The binder covered a surface formed by two helices and their neighbouring loops, with a hydrophobic centre and acidic side chains on either flank. The target was the ATPase component of an ABC-type molybdate transport system from Stappiaceae, or possibly one domain of it. All structures and effects on binding described here came from calculation rather than experiment.

Target sequence: MYDAKPLAAIRYGHGPEVDPALDAFIEQLQSLGVTMAGCVQRRTPDGGSCCPISHLEDLASGSHTRITQPLGPGSTGCRLDPGALANAAEDLSRQLEKQPDVLILSRFGRGEAEGRGFRPVIERAVELGIPVLTAVKKRYEPEWEDFSADMAADLPADVERLMNWLLSQLPNHRQNSSTEQATR

Starting minibinder, 71 residues: FRLARKFFRLAEESVEIFAPVLLRRIRRGDGLTAEEIRRRVRNAARLALSWMLRAVDAYEEERRTGDGARA

Predicted structure:
């Protein structure tokens, strides 16, 4: 009877492109009226900066928050904005208390692997029984596996498989359909 | 008929997700008006119909190319 997993991850670099499949899945959920909490990382072409601009798009509001800032003079590259990330995580935690149908996070990365960033948001969603979908880059797969243990399914970048996973997490899913008493 | 089956399954999954999600919102008393419910029903129906029509197109193409002989 243990056939559904409350966490799910799509693996970057393991076949079809993750971002298009995730975007298509989100669009279908929007069309179906599924309530979502979550953030999707978006990258904006910068044109002239050594620091590509990345934003988080909040899936509930559609608002964007810049999460990268250039390093100071004499340095190269960008750093993440820890204040912006902390604010986004706090906002998602408040959204979870309204019991959305699903939490979607487009990345499980270094902050999450180190116990920061959105990891507390994932933990809260699990406590509340809210299914979580994320995507994991290859370099953070060991940390994801240690964190998620046996609570995670591996999903391909395929909208039908993502929808099937979400269906398995709804109260009237296949596990409950074998006992009619569970569907009141 | 691999693509056709996949697209019919997507249509089915859309309906199977939509119904319990809508019912949960109604039970919570989230203030849905009849107009909002009609809009949600129309959007879900449009999505499922889109998948069904794509499934028909895939069925015709697979039959024409002989791929439908694969069970």
């Amino acid at each position: 009877m243990y056939d559904a997993k409350p966490l799910a991850a799509i693996r970057y670099g393991h076949g079809p492109e993750v971002d298009p499949a995730l975007d298509a899945f989100i669009e279908q959920l929007q069309s179906l009226g599924v309530t979502m909490a979550g953030c999707v990382q978006r990258r904006t072409p910068d044109g002239g900066s050594c620091c590509p601009i990345s934003h988080l798009e909040d899936l509930a509001s559609g608002s964007h928050t810049r999460i990268t800032q250039p390093l100071g003079p004499g340095s190269t590259g960008c750093r993440l904005d820890p204040g912006a990330l902390a604010n986004a995580a706090e906002d998602l935690s408040r959204q979870l208390e309204k019991q959305p149908d699903v939490l979607i996070l487009s990345r499980f990365g270094r902050g999450e692997a180190e116990g920061r960033g959105f990891r507390p948001v994932i933990e809260r969603a699990v406590e509340l029984g809210i299914p979580v979908l994320t995507a994991v880059k290859k370099r953070y797969e060991p940390e994801w596996e240690d964190f998620s243990a046996d609570m995670a399914a591996d999903l391909p970048a395929d909208v039908e498989r993502l929808m099937n996973w979400l269906l398995s997490q709804l109260p009237n899913h296949r596990q409950n359909s074998s006992t009619e008493q569970a569907t009141r | 008929f691999r693509l056709a089956r996949k697209f019919f399954r997507l249509a089915e999954e859309s309906v199977e997700i939509f119904a319990p999600v809508l019912l949960r919102r109604i039970r919570r008393g989230d203030g849905l008006t009849a107009e909002e419910i009609r809009r949600r029903v129309r959007n879900a129906a449009r999505l499922a119909l889109s998948w069904m029509l794509r499934a028909v197109d895939a069925y015709e193409e697979e039959r024409r190319t002989g791929d439908g002989a694969r069970a």

The binder's first helix lay across the target's hydrophobic Leu32, Val34, Met163, Leu167 and Leu170, with basic residues reaching Asp158 and Glu160 at one end and Asp101 at the other. Its second helix rested against target Gln28 and Leu32.

## Variant 1

I17V+R40K+N43F+L47V was predicted to destabilize the complex severely. Binder Ile17 had sat among the target's central hydrophobic residues, and Leu47 against target Gln28 and Leu32. On the second helix, Arg40 had also hydrogen-bonded to the backbone of target Gly33, while Asn43 had grazed Ser31. The variant could not be placed reliably. The shorter valines may have left gaps, but no mutation could be singled out, and the starting design stayed.

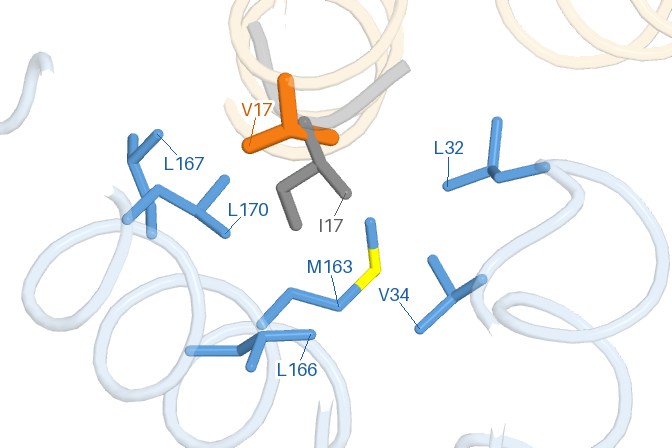
I17V laid onto the earlier pose near target Leu32, Met163 and Leu167, with the old side chain gray, the new one orange and target residues blue. The close-ups each come from a single predicted structure, whose polar contacts are dashed; the text follows the consensus of the predictions, so the two can differ.

## Variant 2

N43D was predicted to stabilize the complex, and became the best design so far. Like the asparagine, the binder's new aspartate only brushed target Ser31, while binder Ile17 lost its contact with target Leu166. These contacts did not explain the gain.

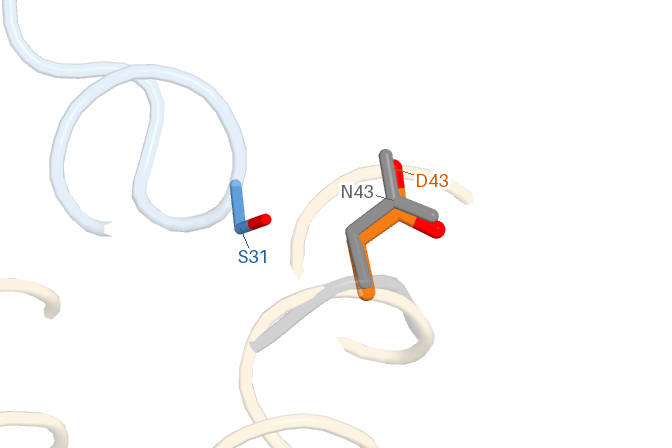
N43D beside target Ser31.

## Variant 3

With L10F+S14T+R25Y+L47F, the prediction was a much less stable complex. Binder Leu10 had rested on target Val159, Glu160 and Met163, Ser14 and Leu47 had both met target Leu32, and Arg25 had skimmed Gly33 and Thr35. No dependable binding mode emerged. All the replacements were aromatic or branched, so crowding was one possible cause.

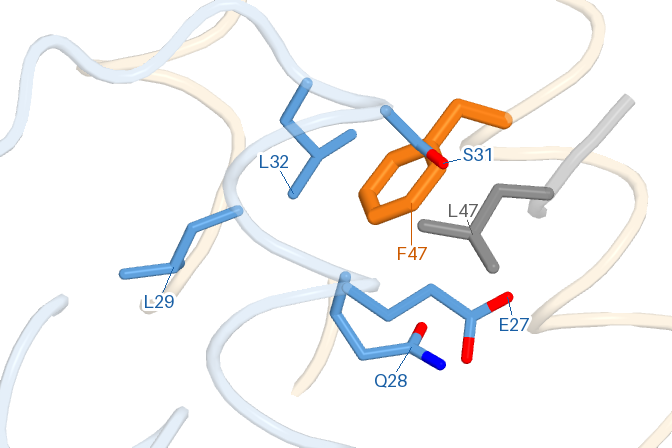
L47F laid onto the earlier pose near target Gln28, Ser31 and Leu32.

## Variant 4

I17M was predicted to destabilize the complex. The binder's methionine kept the isoleucine's contacts with target Leu32, Met163, Leu167 and Leu170, and also reached Leu29, Val34 and Leu166. Touching more of the target was therefore not enough. Perhaps the compact isoleucine fitted the hollow better than a flexible chain that had to be held still.

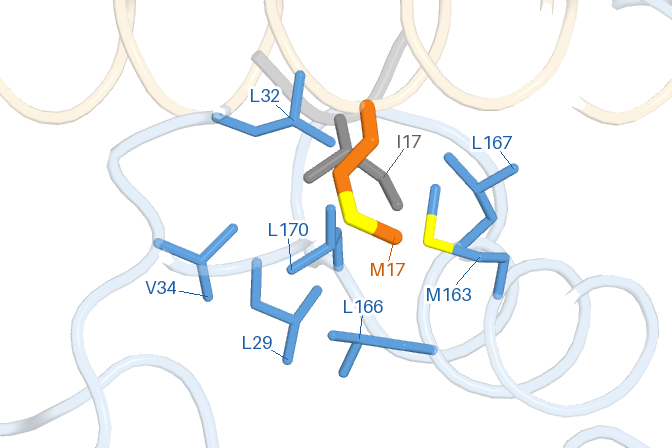
I17M among target Leu29, Leu32, Val34, Met163, Leu166, Leu167 and Leu170.

## Variant 5

A large predicted destabilization followed E13I+F18V+W51L+R63A. Binder Ile13 removed a negative charge from beside target Glu160 and still touched Met163 and Asn164. However, Val18 scarcely reached target Leu32, which Phe18 had covered, and Leu51 gave up the tryptophan's hydrogen bond and close fit with target Gln28. Binder position 63 had no consistent contact either way. Shrinking the aromatics plausibly outweighed any relief of repulsion.

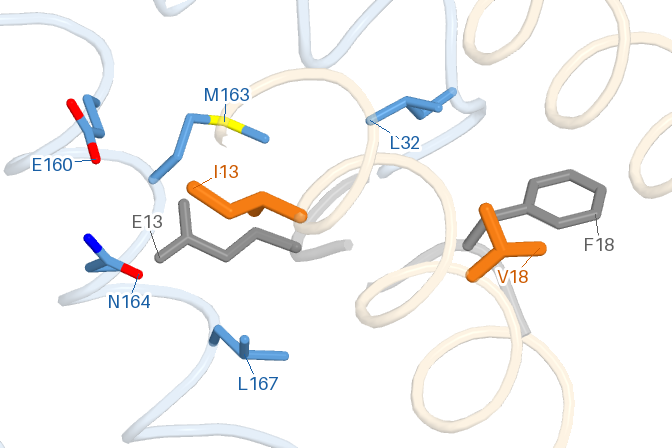
E13I+F18V near target Leu32, Glu160, Met163 and Asn164.

## Variant 6

L10R+E16R+I17H+F18Q was predicted to destabilize the complex greatly, and the binder settled in a different orientation. Its residue 10 left target Val159, Glu160 and Met163 to form a salt bridge with Asp101 and a hydrogen bond to the Gly33 backbone. Binder Arg16 lost the glutamate's contact with target Leu167, and His17 and Gln18 only skirted the Ser31 region. Making the hydrophobic face polar probably removed what had held the helix in register.

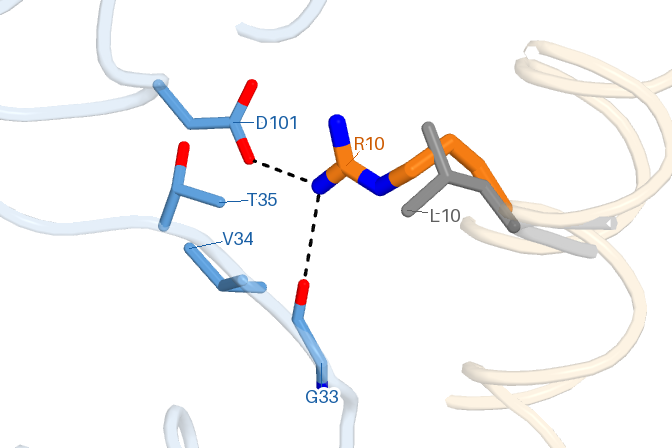
L10R near target Gly33 and Asp101, with the old binder laid onto the new pose.

## Variant 7

R9E alone was predicted to destabilize the complex sharply. Binder Arg9 had formed a salt bridge with target Glu160, and the glutamate put a like charge there instead. With binder Glu13 already close by, the resulting cluster of acids was the likely problem.

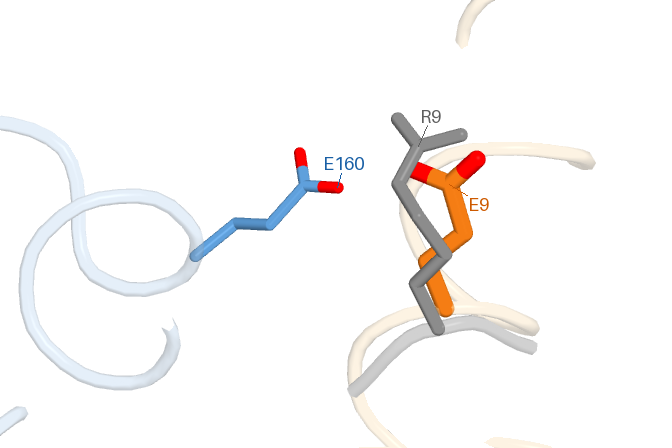
R9E beside target Glu160.

## Variant 8

For A44F, the modelled complex was less stable. Binder Ala44, on the second helix, had made only glancing contact with target Ser31 and Leu32, whereas the phenylalanine pressed against Leu32. That added contact brought no net benefit, suggesting there was little room for a ring.

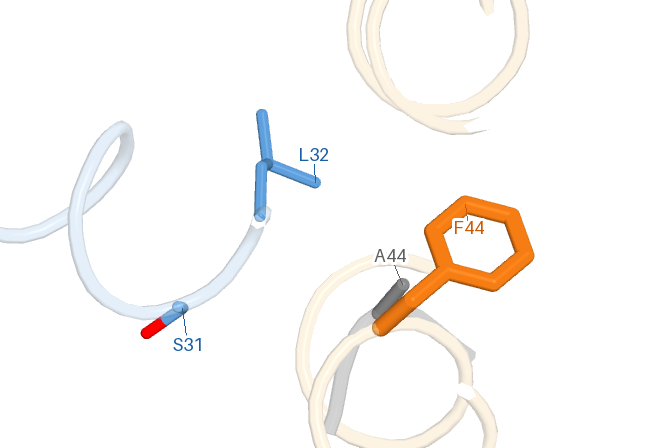
A44F beside target Ser31 and Leu32.

## Variant 9

L10K+I17H+R24L+R28K was predicted to be strongly destabilizing. Binder Leu10 and Ile17 had supplied hydrophobic contacts, Arg24 a salt bridge to target Asp101, and Arg28 a hydrogen bond to the backbone of target Gln99. The variant's placement was too uncertain to interpret. As in variant 6, polar residues at binder positions 10 and 17 were suspects, though neither was tested alone.

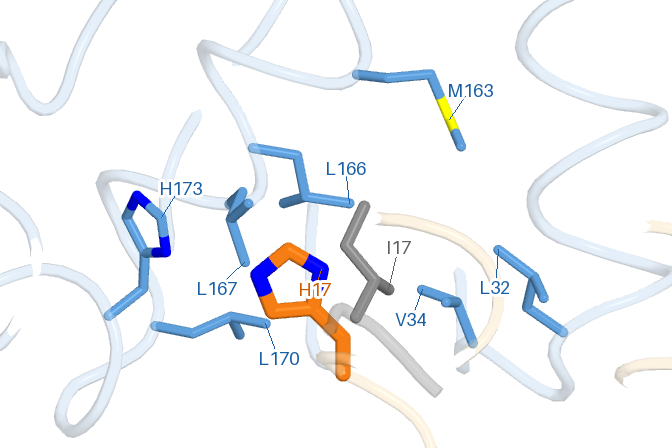
I17H laid onto the earlier pose near target Leu32, Met163, Leu167 and Leu170.

## Variant 10

W51L, this time by itself, was predicted to destabilize the complex. Binder Trp51 had both lain against target Gln28 and hydrogen-bonded to it. Leucine, smaller and without a side-chain donor, hardly reached that residue. The loss was milder than in variant 5, implying that the other mutations there had together added to the cost.

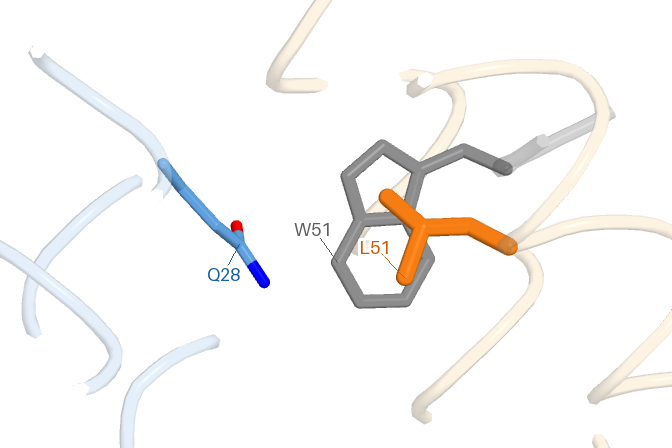
W51L beside target Gln28.

## Variant 11

R40Q left the predicted stability essentially unchanged. In the best design so far, binder Arg40 merely grazed target Gly33, and the glutamine made similarly light contact with Ser31 and Gly33. Elsewhere, binder Arg24 gained a hydrogen bond to the target's Gln99 backbone and Asp43 settled against Ser31. The charge at position 40 seemed dispensable, but the mutation was not kept.

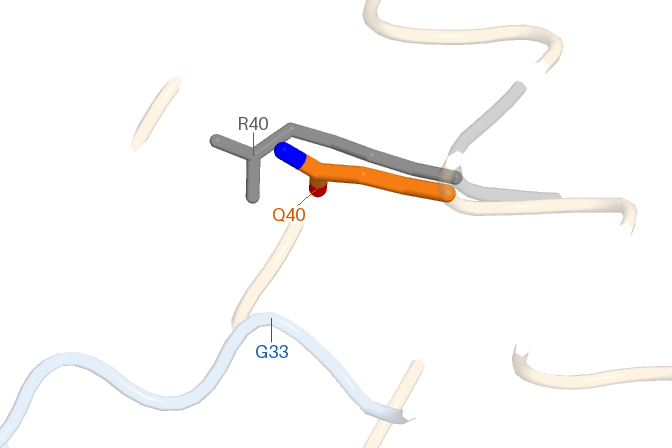
R40Q beside target Gly33.

## Variant 12

R25H was predicted to stabilize the complex. Binder Arg25 had only skimmed target Gly33 and Thr35, whereas the histidine lay against Thr35 and Asp101 and hydrogen-bonded to the aspartate. Binder Arg24 also bonded to the target's Gln99 backbone, although that bond had appeared without benefit in variant 11. The shorter, more rigid histidine probably suited these loops better, and it joined N43D in the best design so far.

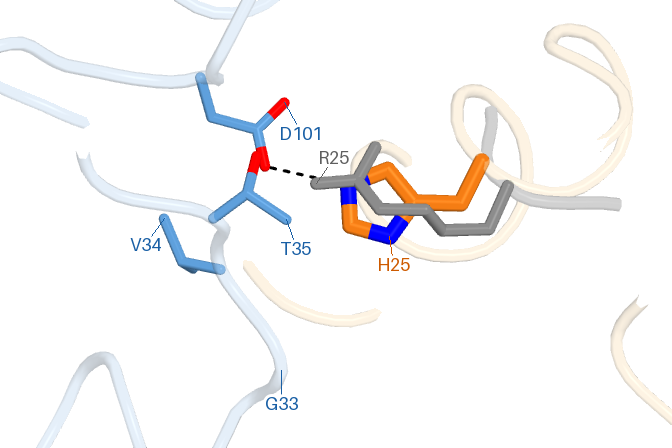
R25H near target Gly33, Thr35 and Asp101.

## Variant 13

Predicted stability was about the same with L3K. Neither residue, near the start of the binder's first helix, made a lasting contact with the target, so the added charge apparently had no partner. Leu3 stayed.

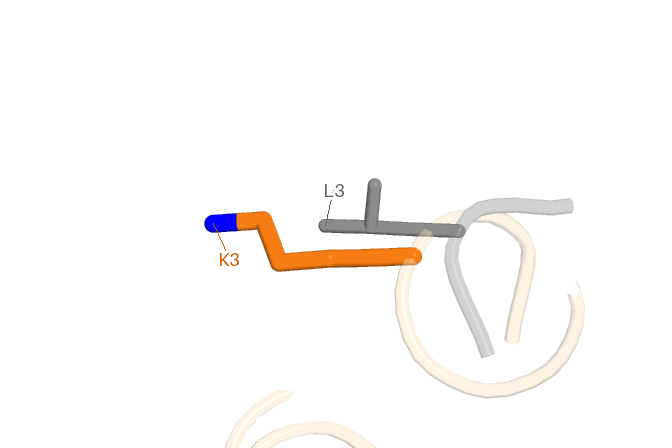
L3K, with no target residue close enough to be drawn.

## Variant 14

R54Q made no appreciable difference to the computed stability. This position on the binder's second helix did not engage the target consistently as arginine or glutamine, which fitted the neutral result. Arg54 was retained.

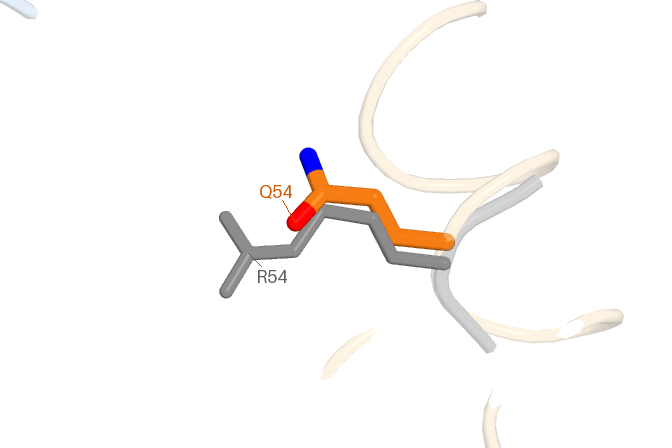
R54Q, with no target residue near enough to show.

## Variant 15

A44I was predicted to destabilize the complex drastically. Where binder Ala44 had lightly touched target Ser31 and Leu32, isoleucine left the binder with no credible placement. Together with A44F, this suggested a tight space. Isoleucine branches right beside the backbone, which may have made its bulk harder to accommodate than the phenylalanine's.

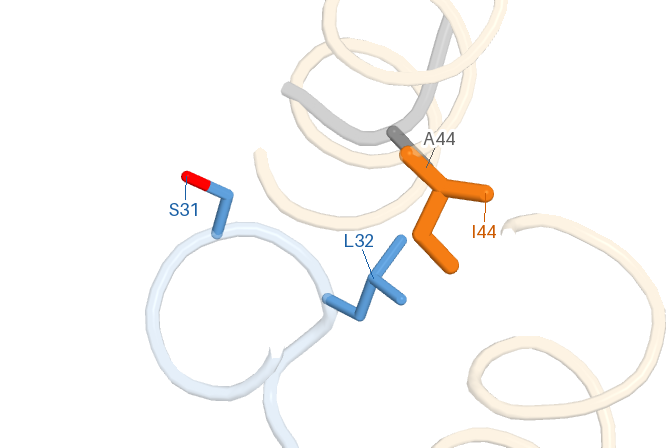
A44I laid onto the earlier pose beside target Ser31 and Leu32.

## Variant 16

E13L+P20R+L23P+R27D was predicted to stabilize the complex, and all four mutations were carried forward. Binder Leu13 removed the like charge beside target Glu160, kept the contacts with Glu160, Met163 and Asn164, and extended to Leu167. Binder Pro20 had scarcely met target Leu170, but Arg20 lay along Leu167, Leu170 and Asn172 and hydrogen-bonded to the backbones of both leucines. Binder Pro23 made a new contact with target His173, while position 27 still had no regular partner.

The salt bridge to target Glu160 passed from binder Arg9 to Lys6, binder Arg28 gained one with target Asp101, and binder Val21 lost touch with target Leu170. Reduced repulsion and the new backbone bonds were both plausible contributors, but their effects could not be separated.

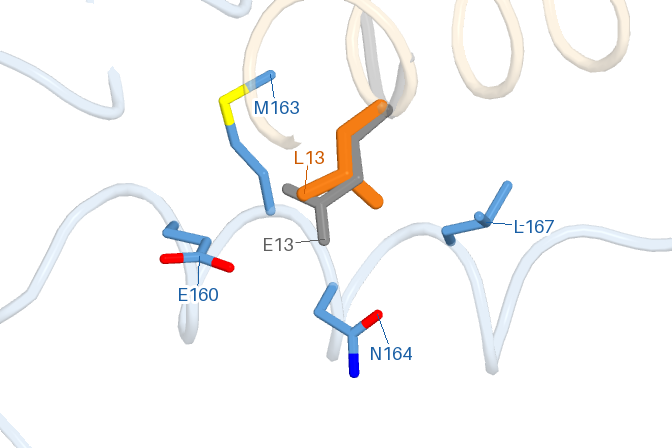
E13L near target Glu160, Met163, Asn164 and Leu167.

## Variant 17

L10W+F18H+R20M+R24K led to a much less stable predicted complex. Binder Trp10 met target Val159 and Glu160 as the leucine had, but His18 largely lost the phenylalanine's contact with target Leu32. Binder Met20 touched target Leu170 and Pro171 without the arginine's backbone hydrogen bonds. Binder Lys24 kept the salt bridge to target Asp101 and added a hydrogen bond to His173, while Lys6 lost its bridges to Asp158 and Glu160. The losses along the helix presumably outweighed the gains.

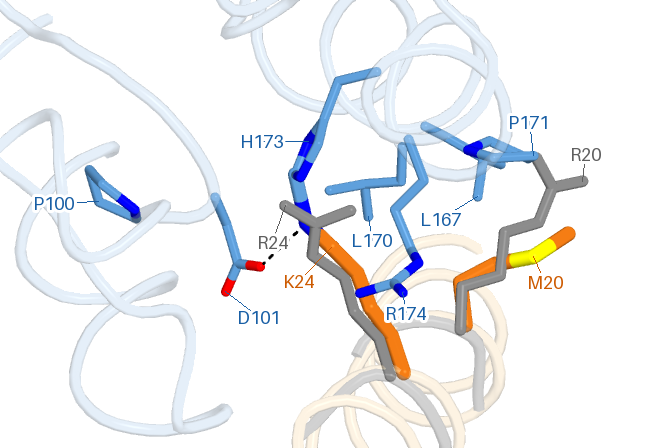
R20M+R24K near target Asp101, Leu167, Leu170, Pro171 and His173.

## The resulting design

Variant 16 was the best overall, carrying E13L+P20R+L23P+R25H+R27D+N43D. Its complex was predicted to be far more stable than the starting one, with a confidently modelled interface.

Final sequence: FRLARKFFRLAELSVEIFARVLPRHIDRGDGLTAEEIRRRVRDAARLALSWMLRAVDAYEEERRTGDGARA

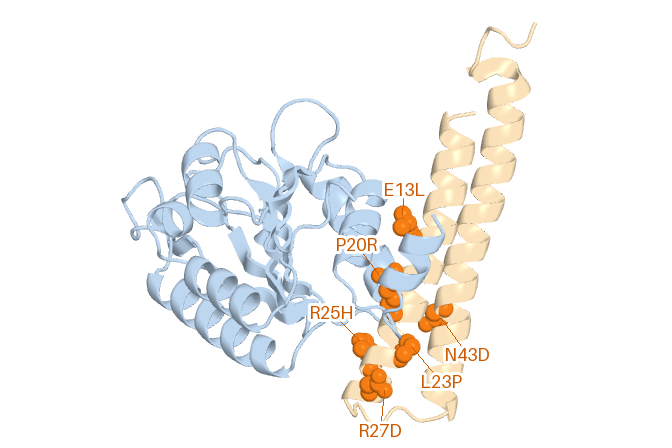
The whole final complex, with the target pale blue, the binder pale orange and side chains that differ from the start as orange spheres.

## What this target wants

The predictions favored a well-fitted hydrophobic centre. Binder Ile17 sat among target Leu32, Met163, Leu167 and Leu170, supported by Leu10, Phe18 and Leu47, although the evidence for those three came only from combined mutations. On the second helix, they favored tryptophan at position 51 for target Gln28 and a small residue at 44 facing Ser31 and Leu32. Aspartate at 43 helped for reasons that remained unclear.

At the flanks, the predictions favored basic binder residues at 6 and 9 near target Asp158 and Glu160, and histidine at 25, between Arg24 and Arg28, at target Asp101. Leucine at binder position 13 and an arginine at 20 bonding to the target's backbone were favored as part of a group. Binder positions 3, 40 and 54 tolerated the changes tried. The things to avoid were an acid at position 9, bulk at 44, methionine at 17, leucine at 51 and, less certainly, polar residues in the hydrophobic centre.